# Substitutions in a nanobody against an NTF2 family protein

The target is a nuclear transport factor 2 family protein from Amycolatopsis.

Target sequence: MAHEELIDLEQQGWQALMATPAAARKFYDSVFDDRVVVLLSDLPPIRARDEALDALCGAVWEEFRLHGLRCVQVSEGTGVVRYSIAATRSALPYSAQVSSVYARRAGGWKLTFHQRTRR

Starting nanobody, numbered sequentially: QVQLQESGGGLVQAGGSLRLSCAASGRSGSLLTVGWFRQAPGKEREFVAAVRIRGGSTYYADSVKGRFTISRDNAKNTVFLQMNSLKPEDTAVYYCAGIRGITRRFGVEDFDYWGKGTQVTVSS

Co-folded model of the target and the binder:
């Protein structure tokens, strides 16, 4: 049950990133935990919420495919979604290993950590 | 992890109709694009139609536009191909295919999950 919900949230994020920058920003603003950390390849960790939104919600993605999609529930209130992604943005290929940590809060599952390790 | 099973194939006379179903099981709720391909004897597997599970956008090969309709049910786990005005040239094994993503191209190499296929035979 939590596995499907967390996988669905992760996929909703990528679909929002394909829609518009405003839709992506709305989605991530709704799911970011107050203390979210975003780690992108070759950059320092992003700990400020507005910087995290700017980093993820830039140019629109054109297509994506998720492989090896796994969800591991570490505890009743904590789950990890892991996968590899192949995607395209600005006509350039992108691939990465992705890990996202969700924690259960009063308002639902919140993204506390998001890491993309570019391949 | 994702299994696709086609059904609804069979023998039909030219001008007739057939409805194919693709039932998805396993972690199938994570499929975002589902499509149909077909392979006639001695020919390469070719794209027929696809639907994006969220939003419902549909895509068709030119050879089937206006005759075939791809759709899905409200249960999210079944995709249909309604085939009308069938021609002998539509005779093929029809395959359901899926991906956990959204692609702009609909080649065989762009889909990750495949069913075993169902035979459609259109007689003259």

Every structure and change in binding here is predicted, not measured.

## 1. S28T

If the binder carries S28T, does predicted binding suffer?

Result: Yes, badly. S28, in CDR1, has no stable contact with the target, yet adding one methyl group leaves the mutant without a reliable pose. The contacts don't explain why. The starting sequence remains the working design.

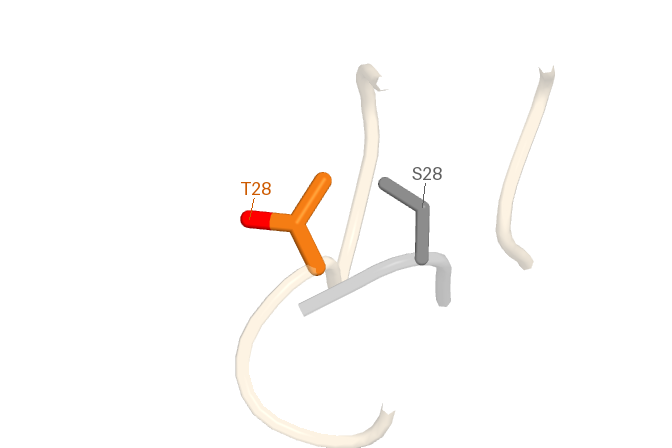
S28T, with no target residue close enough to draw; close-ups show old side chains in gray, new ones in orange and target residues in blue. Each close-up shows one of several predicted models, with close polar atoms joined by dashes; the description keeps to bonds found in a majority of the models.

## 2. L32F

Is L32F predicted to mature affinity?

Result: No, predicted affinity erodes sharply. In CDR1, L32 rests against the target's Q11, Q15 and F64. With phenylalanine, no convincing pose emerges, perhaps because a rigid ring is harder to accommodate here. Leucine stays.

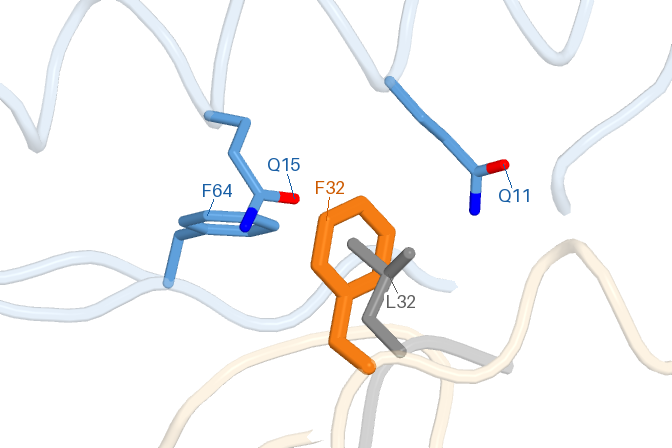
L32F with target Q11, Q15 and F64.

## 3. R100Y

What would you expect R100Y to do to binding, if anything?

Result: It is predicted to strengthen it. R100, in CDR3, makes a backbone-to-backbone hydrogen bond with target L66 and touches L69. Tyrosine keeps both and also packs against L66, although binder R104 loses its salt bridge to target E62. An aromatic ring plausibly suits these leucines better than a charged side chain. R100Y joins the working design.

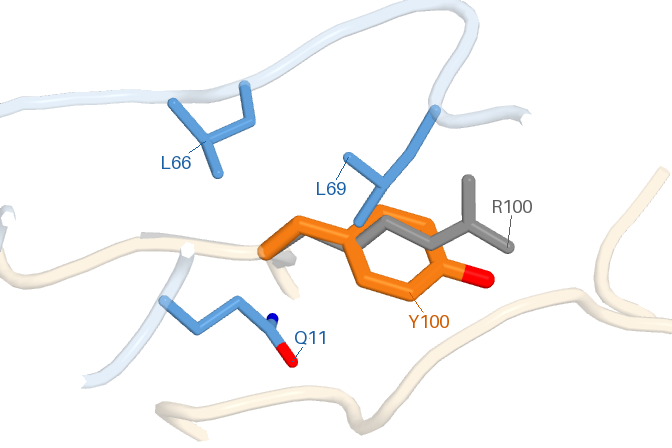
R100Y with target Q11, L66 and L69.

## 4. I99V

Would I99V make modelled binding worse or better?

Result: Better. Both residues lean on target R65 from CDR3. Valine is one carbon smaller, but the contacts offer no explanation for the gain. I99V is carried forward.

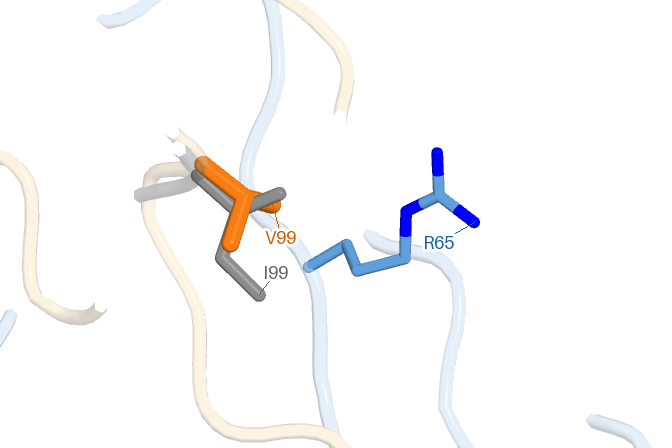
I99V with target R65.

## 5. G29L and I102N

True or false: G29L with I102N weakens predicted binding.

Result: False, predicted binding strengthens. In CDR3, N102 retains isoleucine's packing against target Q15, M18 and F64 and its backbone bond to F64, while its amide adds a hydrogen bond to Q15. In CDR1, G29 grazed target I7 and Q11, whereas L29 makes no lasting contact.

The pose also moves. Binder S28 gains a backbone bond to target E4, and L31 settles against E4 and I7. Binder S30, L32 and R104 lose contacts with target Q11, F64 and E62, respectively. Neither substitution can take sole credit, and both are kept.

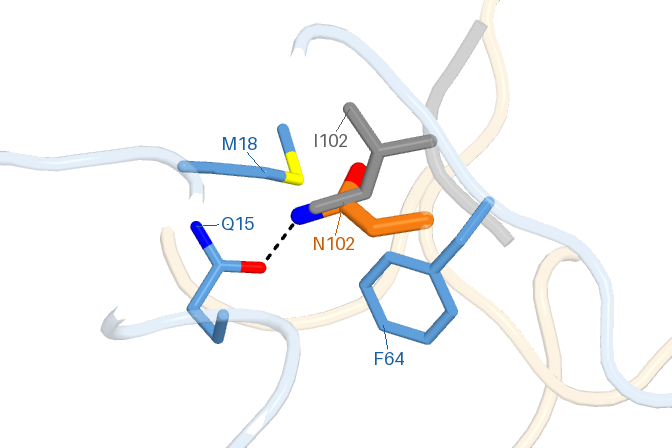
I102N with target Q15, M18 and F64.

## 6. T103Y

Does T103Y hurt computed binding?

Result: Yes, severely. T103, in CDR3, hydrogen-bonds to target E63 and R65 and packs against R65. The mutant has no dependable pose. Tyrosine also has a hydroxyl, but probably holds it too far out to serve these strand residues. Threonine stays.

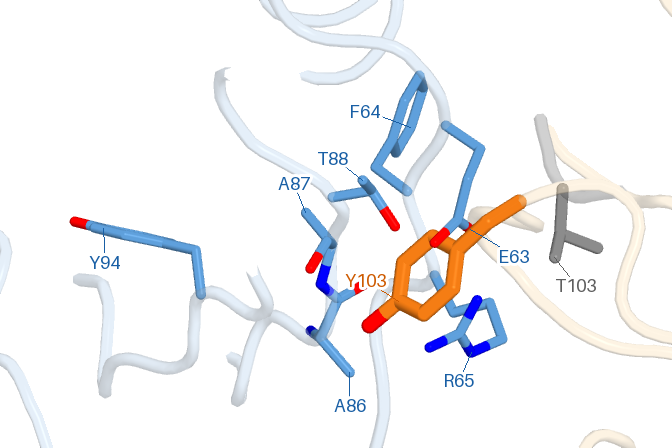
T103Y laid onto the earlier pose, with nearby target residues including E63, F64 and R65.

## 7. S28T

In the current working design, does S28T count as affinity-maturing in the model?

Result: No, predicted affinity stays flat. Both residues bond to target E4 through the backbone, which presumably leaves the side chain some freedom. The same substitution was very costly in mutant 1, so its effect appears to depend on the surrounding design. S28 is retained.

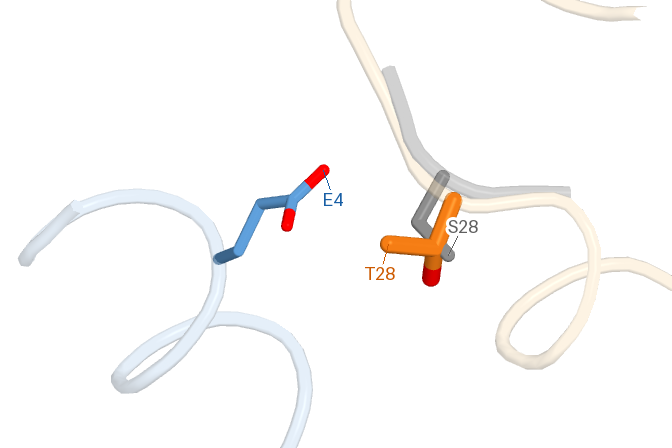
S28T with target E4.

## 8. R27Y and D112T

What do you predict R27Y and D112T do to binding?

Result: They weaken it greatly in the model. In CDR1, R27 only brushes target H3, E4 and I7, and tyrosine brushes just E4. In CDR3, T112 keeps aspartate's hydrogen bond to target H67 but loses the packing against it. These modest changes hardly explain so large a drop, and the blame can't be divided. Neither is kept.

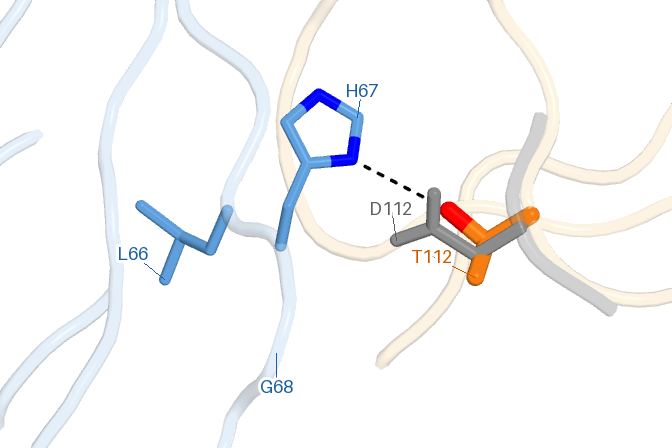
D112T with target L66, H67 and G68.

## 9. L31F and L32Y

Hypothetically, do L31F and L32Y make the modelled binder worse or better?

Result: Far worse. L31 lies against E4, I7 and D8 on the target's helix, and its backbone bonds to Q11. F31 trades all that for packing against Q15. L32 by now has no steady partner, and Y32 merely skims target Q11.

The binder repositions: its R27 takes over R54's salt bridge to target D8, I53 and R54 reach target M18, and S28 lets go of target E4. The two rings together may be too bulky for the previous fit. Both leucines stay.

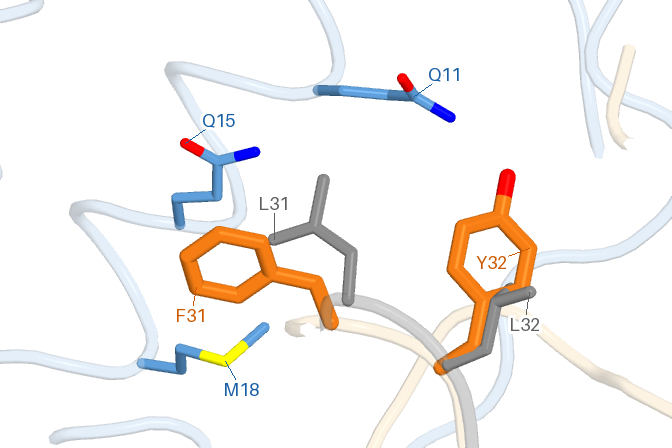
L31F and L32Y with target Q11, Q15 and M18, the old binder laid onto the new pose.

## 10. L31E

True or false: L31E makes a weaker predicted binder.

Result: True, predicted binding weakens. Glutamate keeps the backbone bond to target Q11 and adds another hydrogen bond there. However, it gives up leucine's packing and puts a negative charge near target D8, which likely outweighs the new bond. Binder S28, R54 and Y100 each lose a contact too. L31 remains.

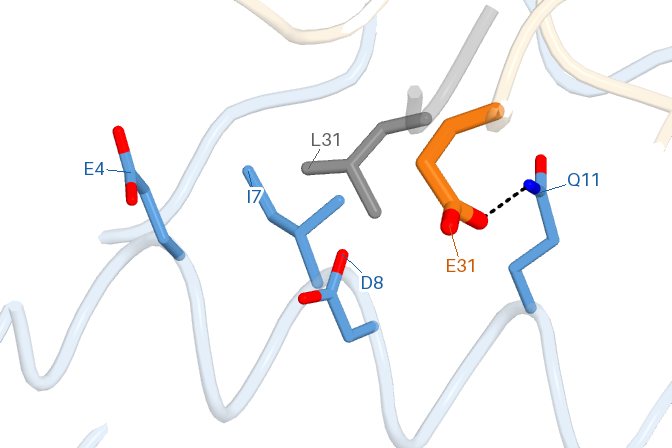
L31E with target E4, I7, D8 and Q11.

## 11. S28K

If S28K is made, does predicted binding suffer?

Result: No, it holds steady. Lysine preserves the backbone bond to target E4 and adds packing against it, but forms no salt bridge despite the opposite charges. The working design is unchanged.

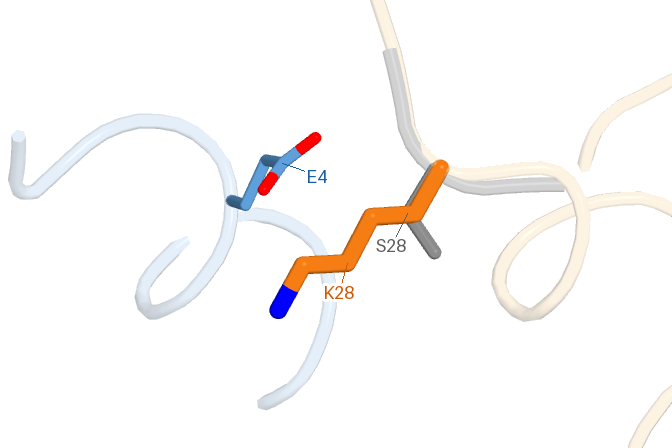
S28K with target E4.

## 12. D110G

Would D110G be considered affinity-maturing in the model?

Result: No, predicted affinity falls steeply. D110, in CDR3, forms a salt bridge with target R65. Glycine has no stable contact, the pose changes, and binder R54 comes away from target Q15. The charge pair probably anchors the loop, and glycine's flexibility may add to the cost. D110 stays.

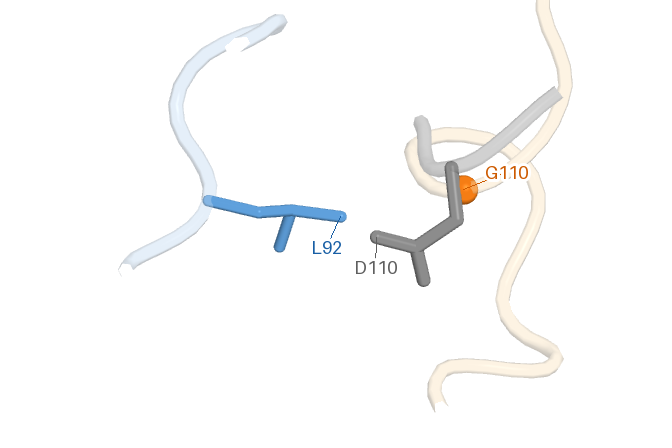
D110G with target L92, the old binder laid onto the new pose.

## 13. R27L and R54M

What effect on binding would you expect from R27L with R54M?

Result: Essentially none is predicted. L27, like the arginine before it, makes only glancing contact. In CDR2, M54 still packs against target Q15 but cannot make arginine's salt bridge to D8. That bridge seems dispensable, unless R27L offsets its loss. Neither substitution is adopted.

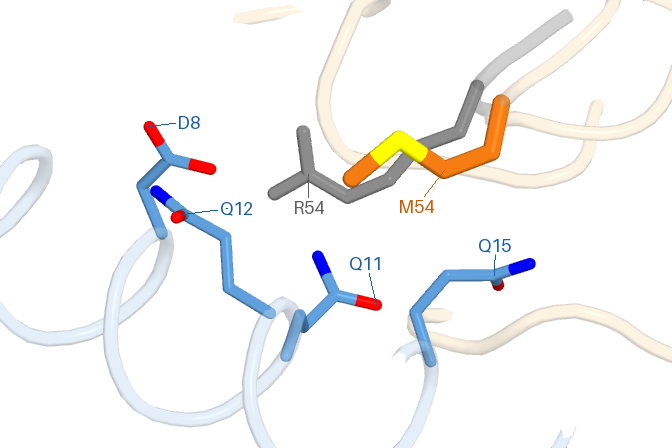
R54M with target D8, Q11, Q12 and Q15.

## 14. Y100G

Is modelled binding worse or better with Y100G?

Result: Much worse. Y100 now packs against target I7, L66 and L69, alongside its backbone bond to L66. Glycine could in principle make that bond, yet the mutant finds no trustworthy pose. Together with mutant 3, this suggests that filling the hydrophobic patch matters. Tyrosine stays.

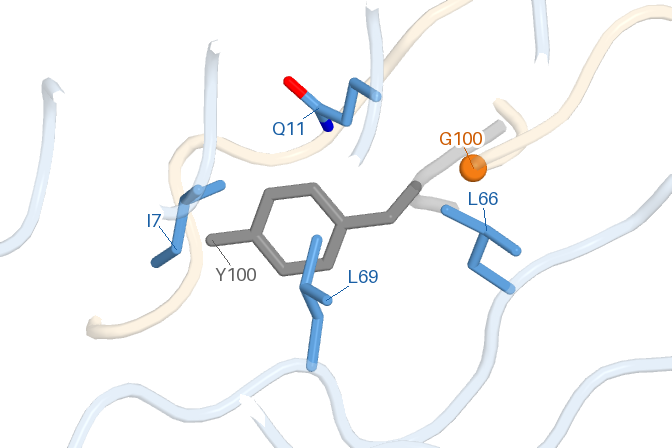
Y100G with target I7, Q11, L66 and L69.

## 15. N102D and D112Y

True or false: N102D with D112Y lowers predicted affinity.

Result: True, and by a lot. N102 contacts target Q15, M18 and F64, and D112 engages target H67, but the mutant cannot be placed with confidence. Position 102 accepts neutral isoleucine and asparagine, so a charge beside M18 and F64 may be costly. Tyrosine might equally crowd H67. Both substitutions are dropped.

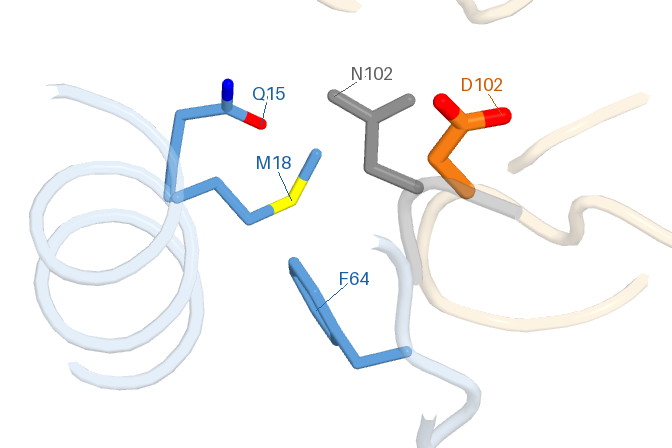
N102D laid onto the earlier pose, with target Q15, M18 and F64.

## 16. R52N

Does computed binding suffer with R52N?

Result: No, it improves. R52, in CDR2, scarcely reaches target M18 and E62, and asparagine has no persistent contact. The neighbouring binder residue I53, however, gains packing against target Q11. Removing a long, little-used side chain may let the loop sit closer. R52N enters the working design.

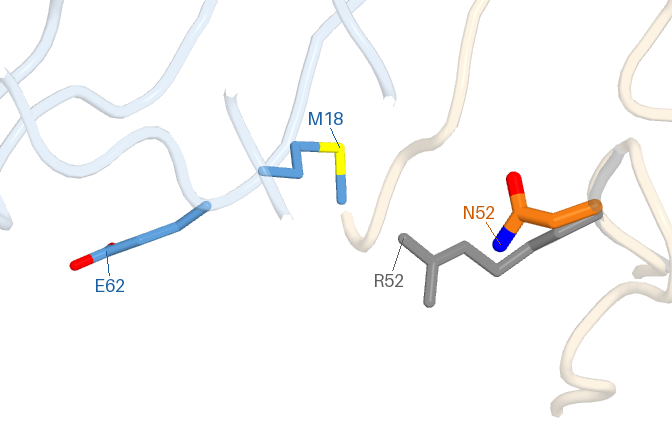
R52N with target M18 and E62.

## 17. R27A and T103I

Are R27A and T103I together predicted to mature affinity?

Result: No, predicted affinity erodes. R27 now forms a salt bridge with target E4, which alanine hardly reaches. I103 still packs against target R65 but lacks threonine's hydroxyl and loses the hydrogen bonds to E63 and R65. Binder R104 swaps its salt bridge to target E62 for a backbone bond to E63, and binder R105 stops packing against R65. Either substitution could be responsible, and neither is kept.

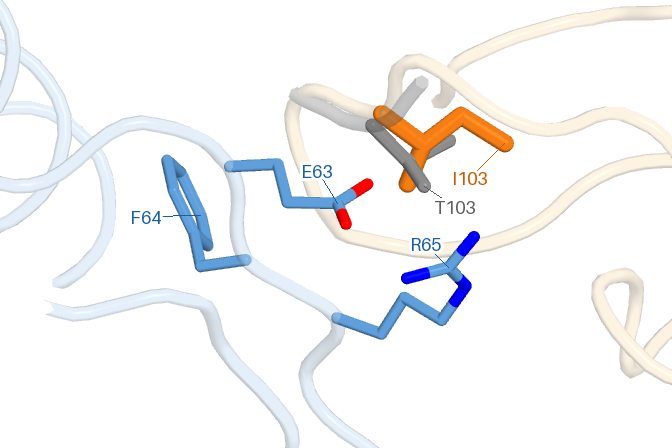
T103I with target E63, F64 and R65.

## What this target wants

The best design is mutant 16, carrying G29L, R52N, I99V, R100Y and I102N. It has a confidently modelled interface and is predicted to bind far better than the starting nanobody.

Final sequence: QVQLQESGGGLVQAGGSLRLSCAASGRSLSLLTVGWFRQAPGKEREFVAAVNIRGGSTYYADSVKGRFTISRDNAKNTVFLQMNSLKPEDTAVYYCAGVYGNTRRFGVEDFDYWGKGTQVTVSS

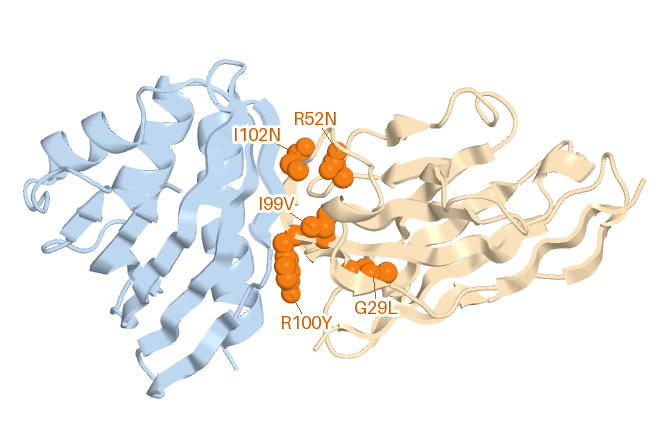
The final complex, with the target pale blue, the binder pale orange and substituted side chains as orange spheres.

The predictions favor a CDR3 that follows the target's E62–H67 strand, with backbone bonds from binder positions 100 and 102 to L66 and F64. They favor an aromatic side chain at 100 against target I7, L66 and L69, valine at 99, and a neutral residue at 102 beside target M18 and F64. Small, polar T103 and acidic D110 hold target R65, while D112 meets target H67. Binder R104 and R105 pair with target E62 and E63.

Along the target's helix, the models prefer leucine at binder position 31 and asparagine over arginine at 52, with I53 against target Q11 and Q15. Binder R27 and R54 complement target E4 and D8, though replacing both was tolerated in an earlier design. Position 28 is permissive once its backbone engages E4.

The predictions argue against glycine at 100 or 110, an acid at 31, and a ring at 32 or 103. A ring at 31, a charge at 102 and replacements for D112 also look risky, though each was tried only alongside another substitution.